# Design review: a two-helix minibinder on a DUF4241 domain-containing protein

The target is a DUF4241 domain-containing protein from Methylobacter, and the sequence shown may be one domain of it. The binder is a 66-residue minibinder.

Target sequence: MLDLFANFKPSIADSVCQTIDIGKLHLPSGRIFCCDPFLSDEVNALDITVAPGRYDVKLCIASLPEWGKRVALAGLIISKHAPMRWQEATYSIDGEQLSGFPVDAGLACFMDQETRQRFIQIFDDFYTANPDGNYYDDVLADEFKLSADPNNPHACGDWTLHYPSKDSPINIAMFASGLGDGFYQAFWGMDFMDRPAMLIIDFGLLEN

Starting binder sequence: GFTEKELARLNDVFERFVERKFQRYLKFYKKEYGEEGVDEDEVFELMLRDNAEAIERFRESVFRRR

Structure prediction before any mutation:
């Protein structure tokens, strides 16, 4: 069993973090966005591109004394190889290499660049048809509820694999962003041959 | 530390973060009270008060260190 979250944060205790597998993200181009799904215009695709394909997404759910269960880390599994070193996942805007992304909706995501392009159109179409609507409330909330604890009727759920179009297998891995709104960073885990093995978004809840 | 360009970018990101929250508050209060019934300075102060923890977390994550 690959414990990639403990690889990233060695002091993590198994009793603090529960790892869950939320399914496979489709990367038709392999060019990845880490962002708030509604603020993808604040960033660009990450500088490292992976092979097109389908990749497992895992979450570290931390149980915190004051805050309860929260998504502390999100991971996209690129290969079977163990990460040997970690580096910031950067992107570039106008020739400047940058890191990190803002969150205004309390959500972060992994999505492919082609998926982003299609999602922007679907999102715009939604608001054209529903100018007083809300994409989360009207479209996503029921999907998120499916990941909620079935014994807690008030839980909203922490994640969904969102399919913006019924006729396409493209999807977006969306998850709660730790304590909510903020500014967060992602990291590449590089294997023994300096190839990307894993991508992690760190919501800043766990000490090293 | 951050370079001057990195600090400028991070300040711009932070300003957009705050501005987006402010515009949501304005839209809500103008809908509730009409445009002439809304004092924008009071709405800005209310937004800052209501979002103090989110703003602090954003600042800490952005400017903490490199």
């Amino acid at each position: 069993m690959l414990d990639l979250f403990a690889n990233f944060k060695p002091s993590i205790a198994d009793s603090v973090c529960q790892t869950i597998d939320i399914g496979k993200l489709h990367l038709p181009s392999g060019r990845i966005f880490c962002c708030d799904p509604f603020l993808s215009d604040e960033v660009n695709a990450l500088d490292i591109t992976v092979a097109p394909g389908r990749y497992d997404v895992k979450l570290c759910i931390a149980s915190l004394p004051e805050w309860g269960k929260r998504v502390a880390l999100a991971g996209l599994i690129i290969s079977k190889h163990a990460p040997m070193r970690w580096q910031e996942a950067t992107y570039s805007i106008d020739g400047e290499q940058l890191s990190g992304f803002p969150v205004d909706a309390g959500l972060a995501c992994f999505m492919d660049q082609e998926t982003r392009q299609r999602f922007i159109q679907i999102f715009d179409d939604f608001y054209t048809a529903n100018p007083d609507g809300n994409y989360y409330d009207d479209v996503l909330a029921d999907e998120f509820k499916l990941s909620a604890d079935p014994n807690n009727p008030h839980a909203c759920g922490d994640w969904t694999l969102h399919y913006p179009s019924k006729d396409s297998p493209i999807n977006i891995a969306m998850f709660a962003s730790g304590l909510g709104d903020g500014f967060y960073q992602a990291f590449w885990g590089m294997d023994f041959m300096d190839r990307p093995a894993m991508l992690i978004i760190d919501f800043g809840l766990l000490e090293n | 530390g951050f370079t001057e360009k990195e600090l400028a970018r991070l300040n711009d990101v932070f300003e957009r973060f705050v501005e987006r929250k402010f515009q949501r508050y304005l839209k809500f209060y103008k809908k509730e009270y009409g445009e002439e019934g809304v004092d924008e300075d009071e709405v800005f102060e209310l937004m800052l008060r209501d979002n103090a923890e989110a703003i602090e977390r954003f600042r800490e994550s952005v400017f903490r260190r490199r």

Both the structures and the verdicts below come from computation; they record how a prediction model saw each interface, and nothing here was measured at the bench.

## The site and the starting interface

The binder met the target with two helices. On helix 1, a run of basic side chains faced target acids: binder R16 and R20 formed salt bridges with target E42, R20 and R24 with D104, and K21 with D181. Binder R9 hydrogen-bonded to target Y91 and packed on L98, while K5 lay against E96. Less polar contacts ran among them: binder L10 on target F183, V13 on P102, and F17 on D104 and D181.

Helix 2 worked mostly around target F183, which was touched by binder F58, S61 and V62. S61 also hydrogen-bonded to the backbone of F183. Binder R57 packed on target L179 and hydrogen-bonded to the backbone of D181, which A54 also touched.

The edits were tried one after another, each on the running best.

## R20H/R57Y

This mutant replaced one arginine on each helix, and it scored far below the running best, the starting design. R20 had packed on target L39 and bridged both E42 and D104; R57 had packed on L179 and bonded to the backbone of D181. The model could not place either new side chain with confidence. A likely reason is lost positive charge beside target acids, since histidine is mostly neutral and tyrosine is uncharged. The two edits were not separated, and the starting design stayed.

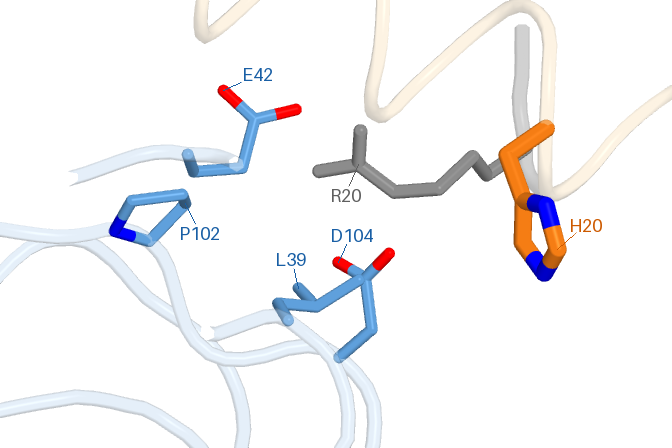
R20H on the binder, laid onto the earlier design's pose near target L39, E42, P102 and D104, with the old side chain gray, the new one orange and the target's residues blue. The close-ups each come from a single predicted structure, whose polar contacts are dashed; some don't hold up in repeat predictions, and the text doesn't count them.

## R9K/V62D

One edit kept a positive charge on helix 1, and the other put a negative one on helix 2. The calculation disfavored the pair. K9 gave up R9's hydrogen bond to target Y91, though it kept contact with L98, added I93 and E96, and formed a salt bridge with D94. D62 hardly met target F183, where V62 had packed. A charged aspartate probably suits that aromatic neighbor less well than valine, but the shares of the two edits are unknown. Neither was kept.

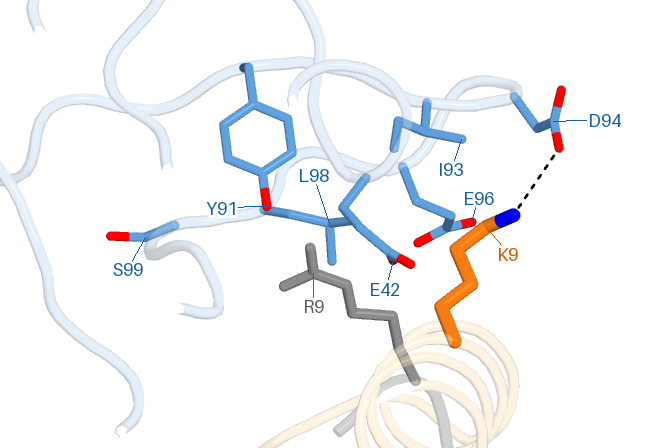
R9K on the binder, with target Y91, D94, E96 and L98 among the residues drawn.

## R20M/F58H

Here helix 1 lost a charge and helix 2 exchanged a phenylalanine for a histidine. The mutant was far less likely to bind, by the model. R20's salt bridges with target E42 and D104 and F58's packing on F183 had no dependable replacement, because neither new residue was placed confidently. Methionine is long enough to reach out but has no charge to offer the acids, which may have contributed. The starting design remained the running best.

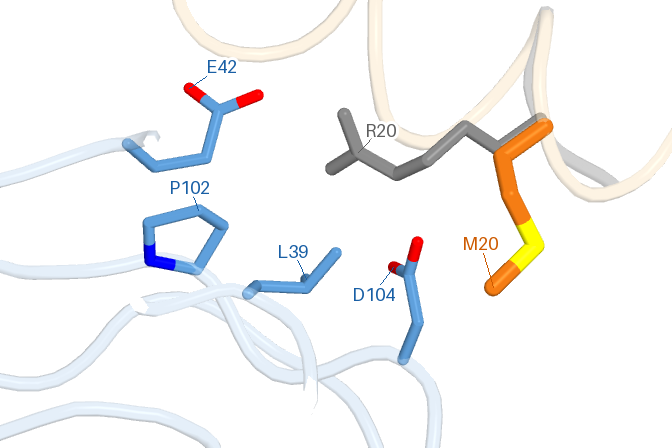
R20M on the binder, laid onto the earlier design's pose near target L39, E42, P102 and D104.

## R65E

This edit reversed a charge in the loop at the binder's C-terminal end. The mutant was superior by the score and became the running best. Residue 65 had no steady contact with the target before or after. The pose shifted, and several contacts elsewhere disappeared: binder V13 on target P102, R57 to the backbone of D181, and F58 on F183. The contacts therefore don't explain the gain. R65E was carried forward.

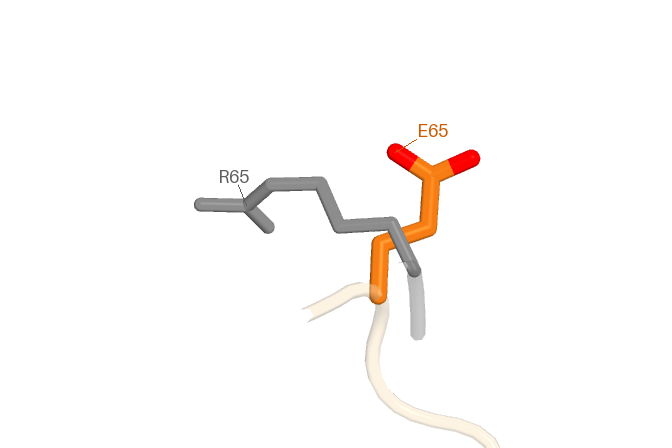
R65E on the binder, with no target residue close enough to be drawn.

## S61T

This edit added one methyl group on helix 2 and kept the hydroxyl. Predicted affinity decreased. T61 still hydrogen-bonded to the backbone of target F183 and packed on that residue, and it now touched Q185 as well. The pose shifted again, restoring V13 on target P102 and R57's bond to the backbone of D181, and A54 packed on D181. More contacts did not mean a better score, and the list gives no clear reason for the drop. The R65E design stayed.

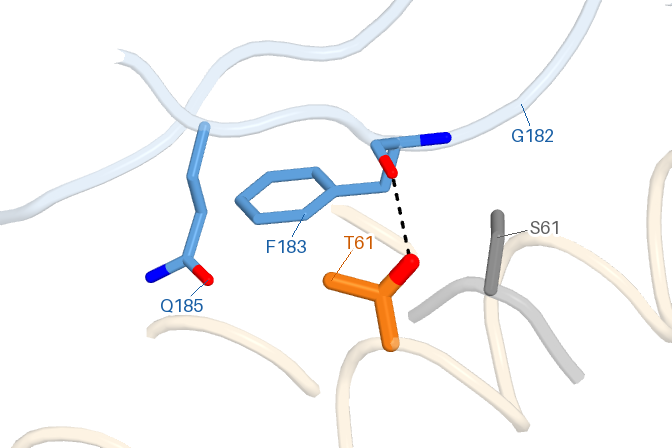
S61T on the binder, with target G182, F183 and Q185.

## F17Y/S61T

The same threonine returned, now with a hydroxyl added to the aromatic ring at position 17. This mutant scored above the running best and replaced it. Y17 kept F17's packing on target D104 and D181 and gained a hydrogen bond to D181. T61 packed on G182 and F183 and kept its bond to the backbone of F183. Since S61T alone had been disfavored, the new polar contact from Y17 may have made the difference, but F17Y was never tested by itself. Both edits were carried forward.

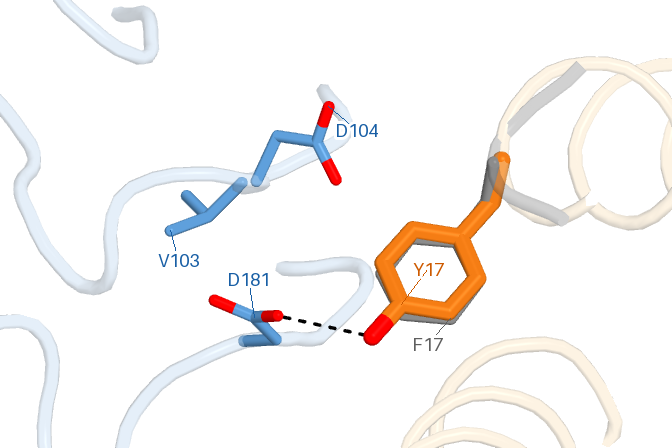
F17Y on the binder, with target V103, D104 and D181.

## V13I

This edit lengthened a greasy side chain on helix 1 by one carbon. Predicted affinity was essentially unchanged. V13 had packed on target F183 in the running best, and I13 did the same. Two nonpolar side chains of similar shape probably serve this spot about equally well. Valine was retained.

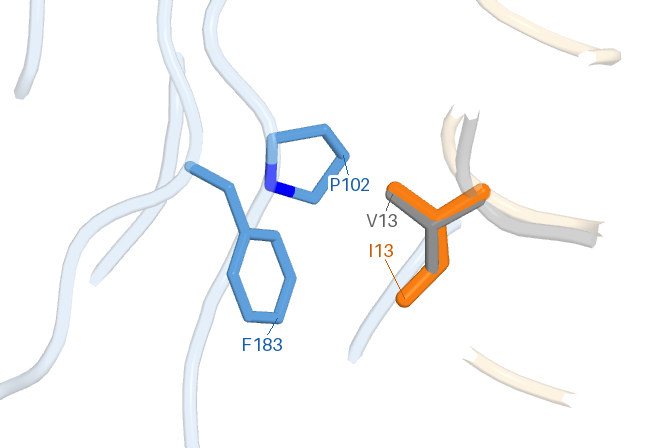
V13I on the binder, with target P102 and F183.

## E60R

This edit swapped a negative charge for a positive one on helix 2. By the score, the mutant was level with the running best. Neither E60 nor R60 held a steady contact with the target, which fits the lack of any real change. The glutamate stayed.

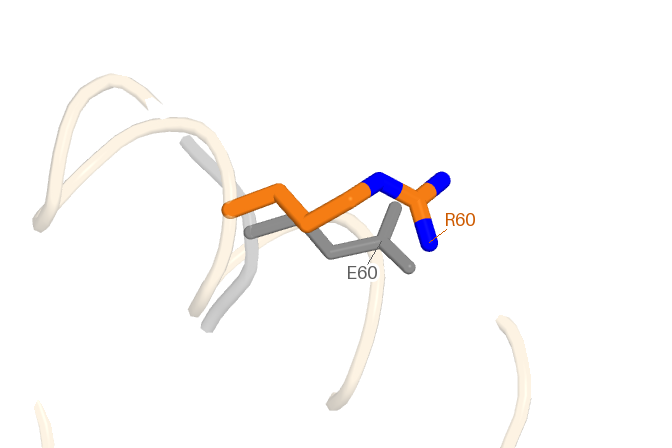
E60R on the binder, with no target residue close enough to be drawn.

## F58R

Here an aromatic side chain on helix 2 gave way to a long, charged one. The calculation strongly disfavored it. In the running best, F58 packed on target P102, D181 and G182; R58 had no reliable placement. Although arginine might have been expected to suit D181, it probably could not replace the ring's nonpolar packing. This single edit tied the large loss to position 58, and F58 was kept.

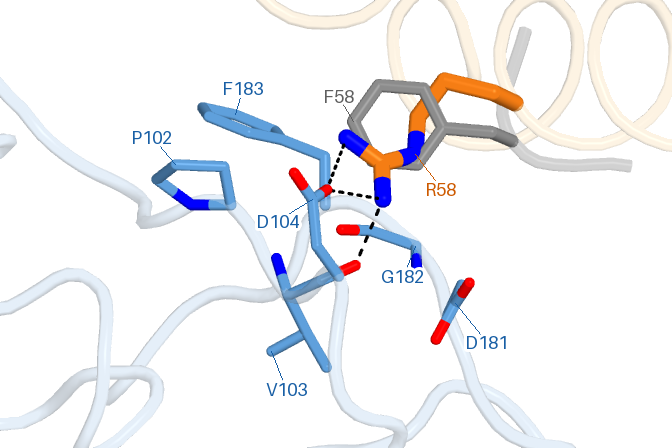
F58R on the binder, with P102, D181, G182 and F183 among the target residues drawn.

## R20I

This edit put a branched, nonpolar side chain at position 20, with no second change alongside. The mutant was inferior by a wide margin. R20 had packed on target L39 and D104 and bridged both E42 and D104, while I20 could not be placed with confidence. Isoleucine cannot form salt bridges, so lost charge is the likeliest reason. It also fits the earlier failures of histidine and methionine here, though each of those came with a second edit. R20 remained.

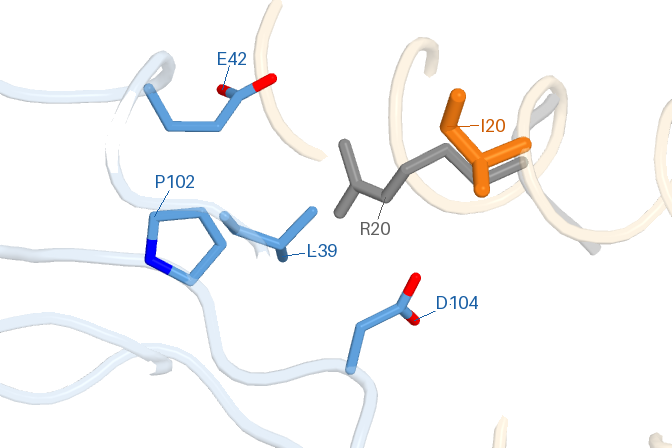
R20I on the binder, laid onto the earlier design's pose near target L39, E42, P102 and D104.

## E32R

Another acid-to-base swap followed, this time on helix 1. The model rated the mutant more likely to bind, and it became the running best. Neither E32 nor R32 held a steady target contact. Elsewhere, L10's packing on target F183 and R66's hydrogen bond to Q185 were lost. The contacts again leave the improvement unexplained. E32R was carried forward.

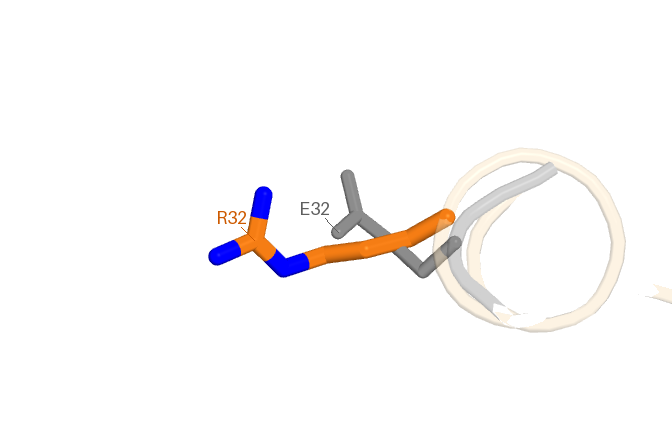
E32R on the binder, with no target residue close enough to be drawn.

## K21R

This edit kept the positive charge on helix 1 but changed the group that carries it. Predicted affinity decreased sharply. K21 had formed a salt bridge with target D181, whereas R21 had no confident position. Charge alone was evidently not enough; arginine's bulkier end may fit poorly here. The lysine stayed.

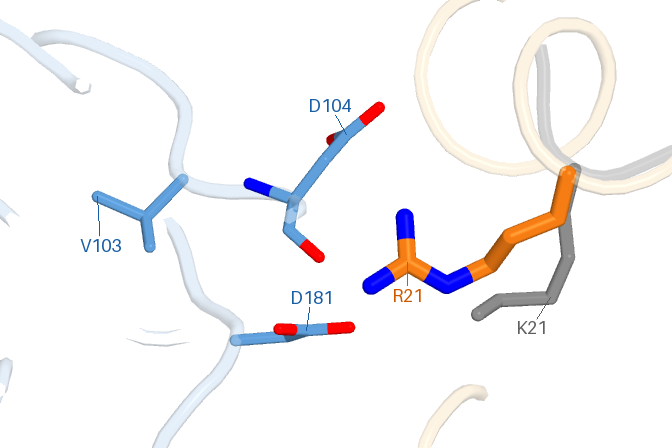
K21R on the binder, laid onto the earlier design's pose near target V103, D104 and D181.

## L10Y/Y17K

Two helix 1 positions changed together, one gaining a ring and the other losing one. The mutant scored far below the running best. L10 had only grazed target F183, but Y17 had packed on D104 and D181 and hydrogen-bonded to D181. Neither replacement was placed confidently. Lysine's charge could in principle suit those acids, yet it lacks the aromatic surface of tyrosine, a possible reason for the loss. L10Y may also have contributed. Neither edit was kept.

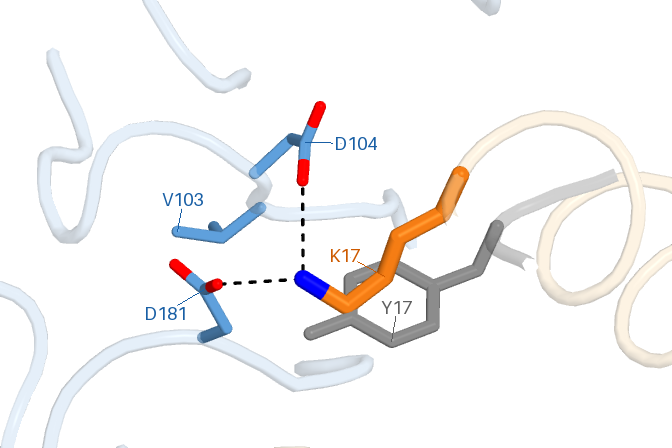
Y17K on the binder, with target V103, D104 and D181.

## L10I/V62I

Both edits were conservative swaps among nonpolar side chains, one on each helix. Even so, the calculation disfavored the pair heavily. I62 packed on target F183 just as V62 had, I10 lost the slight touch L10 had made there, and R20 now packed on D104. Those small differences do not account for so large a drop, and the pair cannot be divided. L10 and V62 stayed.

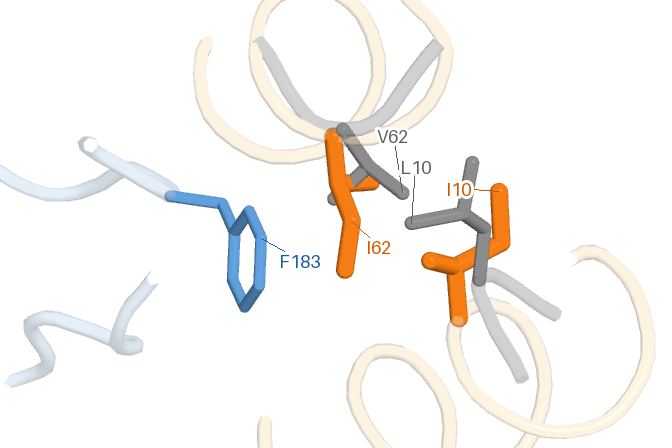
L10I/V62I on the binder, with target F183.

## R9W

This edit traded a charged side chain for a large aromatic one on helix 1. The mutant was less likely to bind, by the model. R9 had hydrogen-bonded to target Y91 and to the backbone of S99 while packing on L98. W9 packed on Y91, L98 and F183 but made neither hydrogen bond. Contacts also appeared elsewhere, from binder L10 to F183, R16 to E42 and R20 to D104. The extra packing seemingly did not repay the lost polar contacts. R9 was retained.

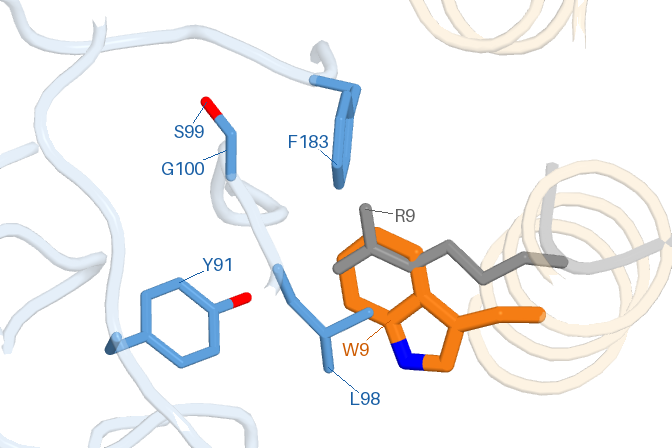
R9W on the binder, with target Y91, L98, S99, G100 and F183.

## The best design

The overall best was the E32R mutant, which carried F17Y, E32R, S61T and R65E together. It scored far above the starting design, and its predicted interface was confident. That interface also included salt bridges from binder K31 to target D132 and from R66 to E88.

Final binder sequence: GFTEKELARLNDVFERYVERKFQRYLKFYKKRYGEEGVDEDEVFELMLRDNAEAIERFRETVFRER

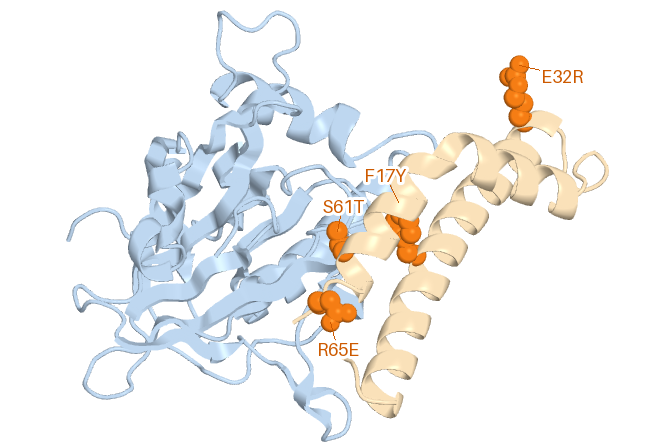
The whole final complex, with the target in pale blue, the binder in pale orange, and the side chains that differ from the start as orange spheres.

## What this target wants from a binder

The predictions favor a basic helix 1 set against the target's acids. R20, facing target E42 and D104, is the clearest case: histidine, methionine and isoleucine all fared far worse, and isoleucine did so alone. K21, facing D181, favors lysine specifically, since even arginine was heavily disfavored. At position 9, arginine's hydrogen bonds to Y91 and the backbone of S99 appear worth keeping; tryptophan scored lower alone, and lysine did so alongside V62D.

Between those charges, position 17 seems to suit an aromatic side chain with a hydroxyl, though tyrosine was only favored together with S61T. Threonine at 61 was disfavored without it, so the two are best treated as a pair.

Helix 2 needs nonpolar surface near target P102, G182 and F183. F58 is the firmest example, and arginine there is best avoided. An acid at 62 is a doubtful choice, though it was tested only with R9K. At position 13, valine and isoleucine look interchangeable. Position 10 is less certain, because both of its edits failed in company.

Positions away from the contacts can still matter: E32R and R65E were favored without touching the target, while E60R changed nothing. The predictions support testing such sites, but not a general rule about which charge to put there.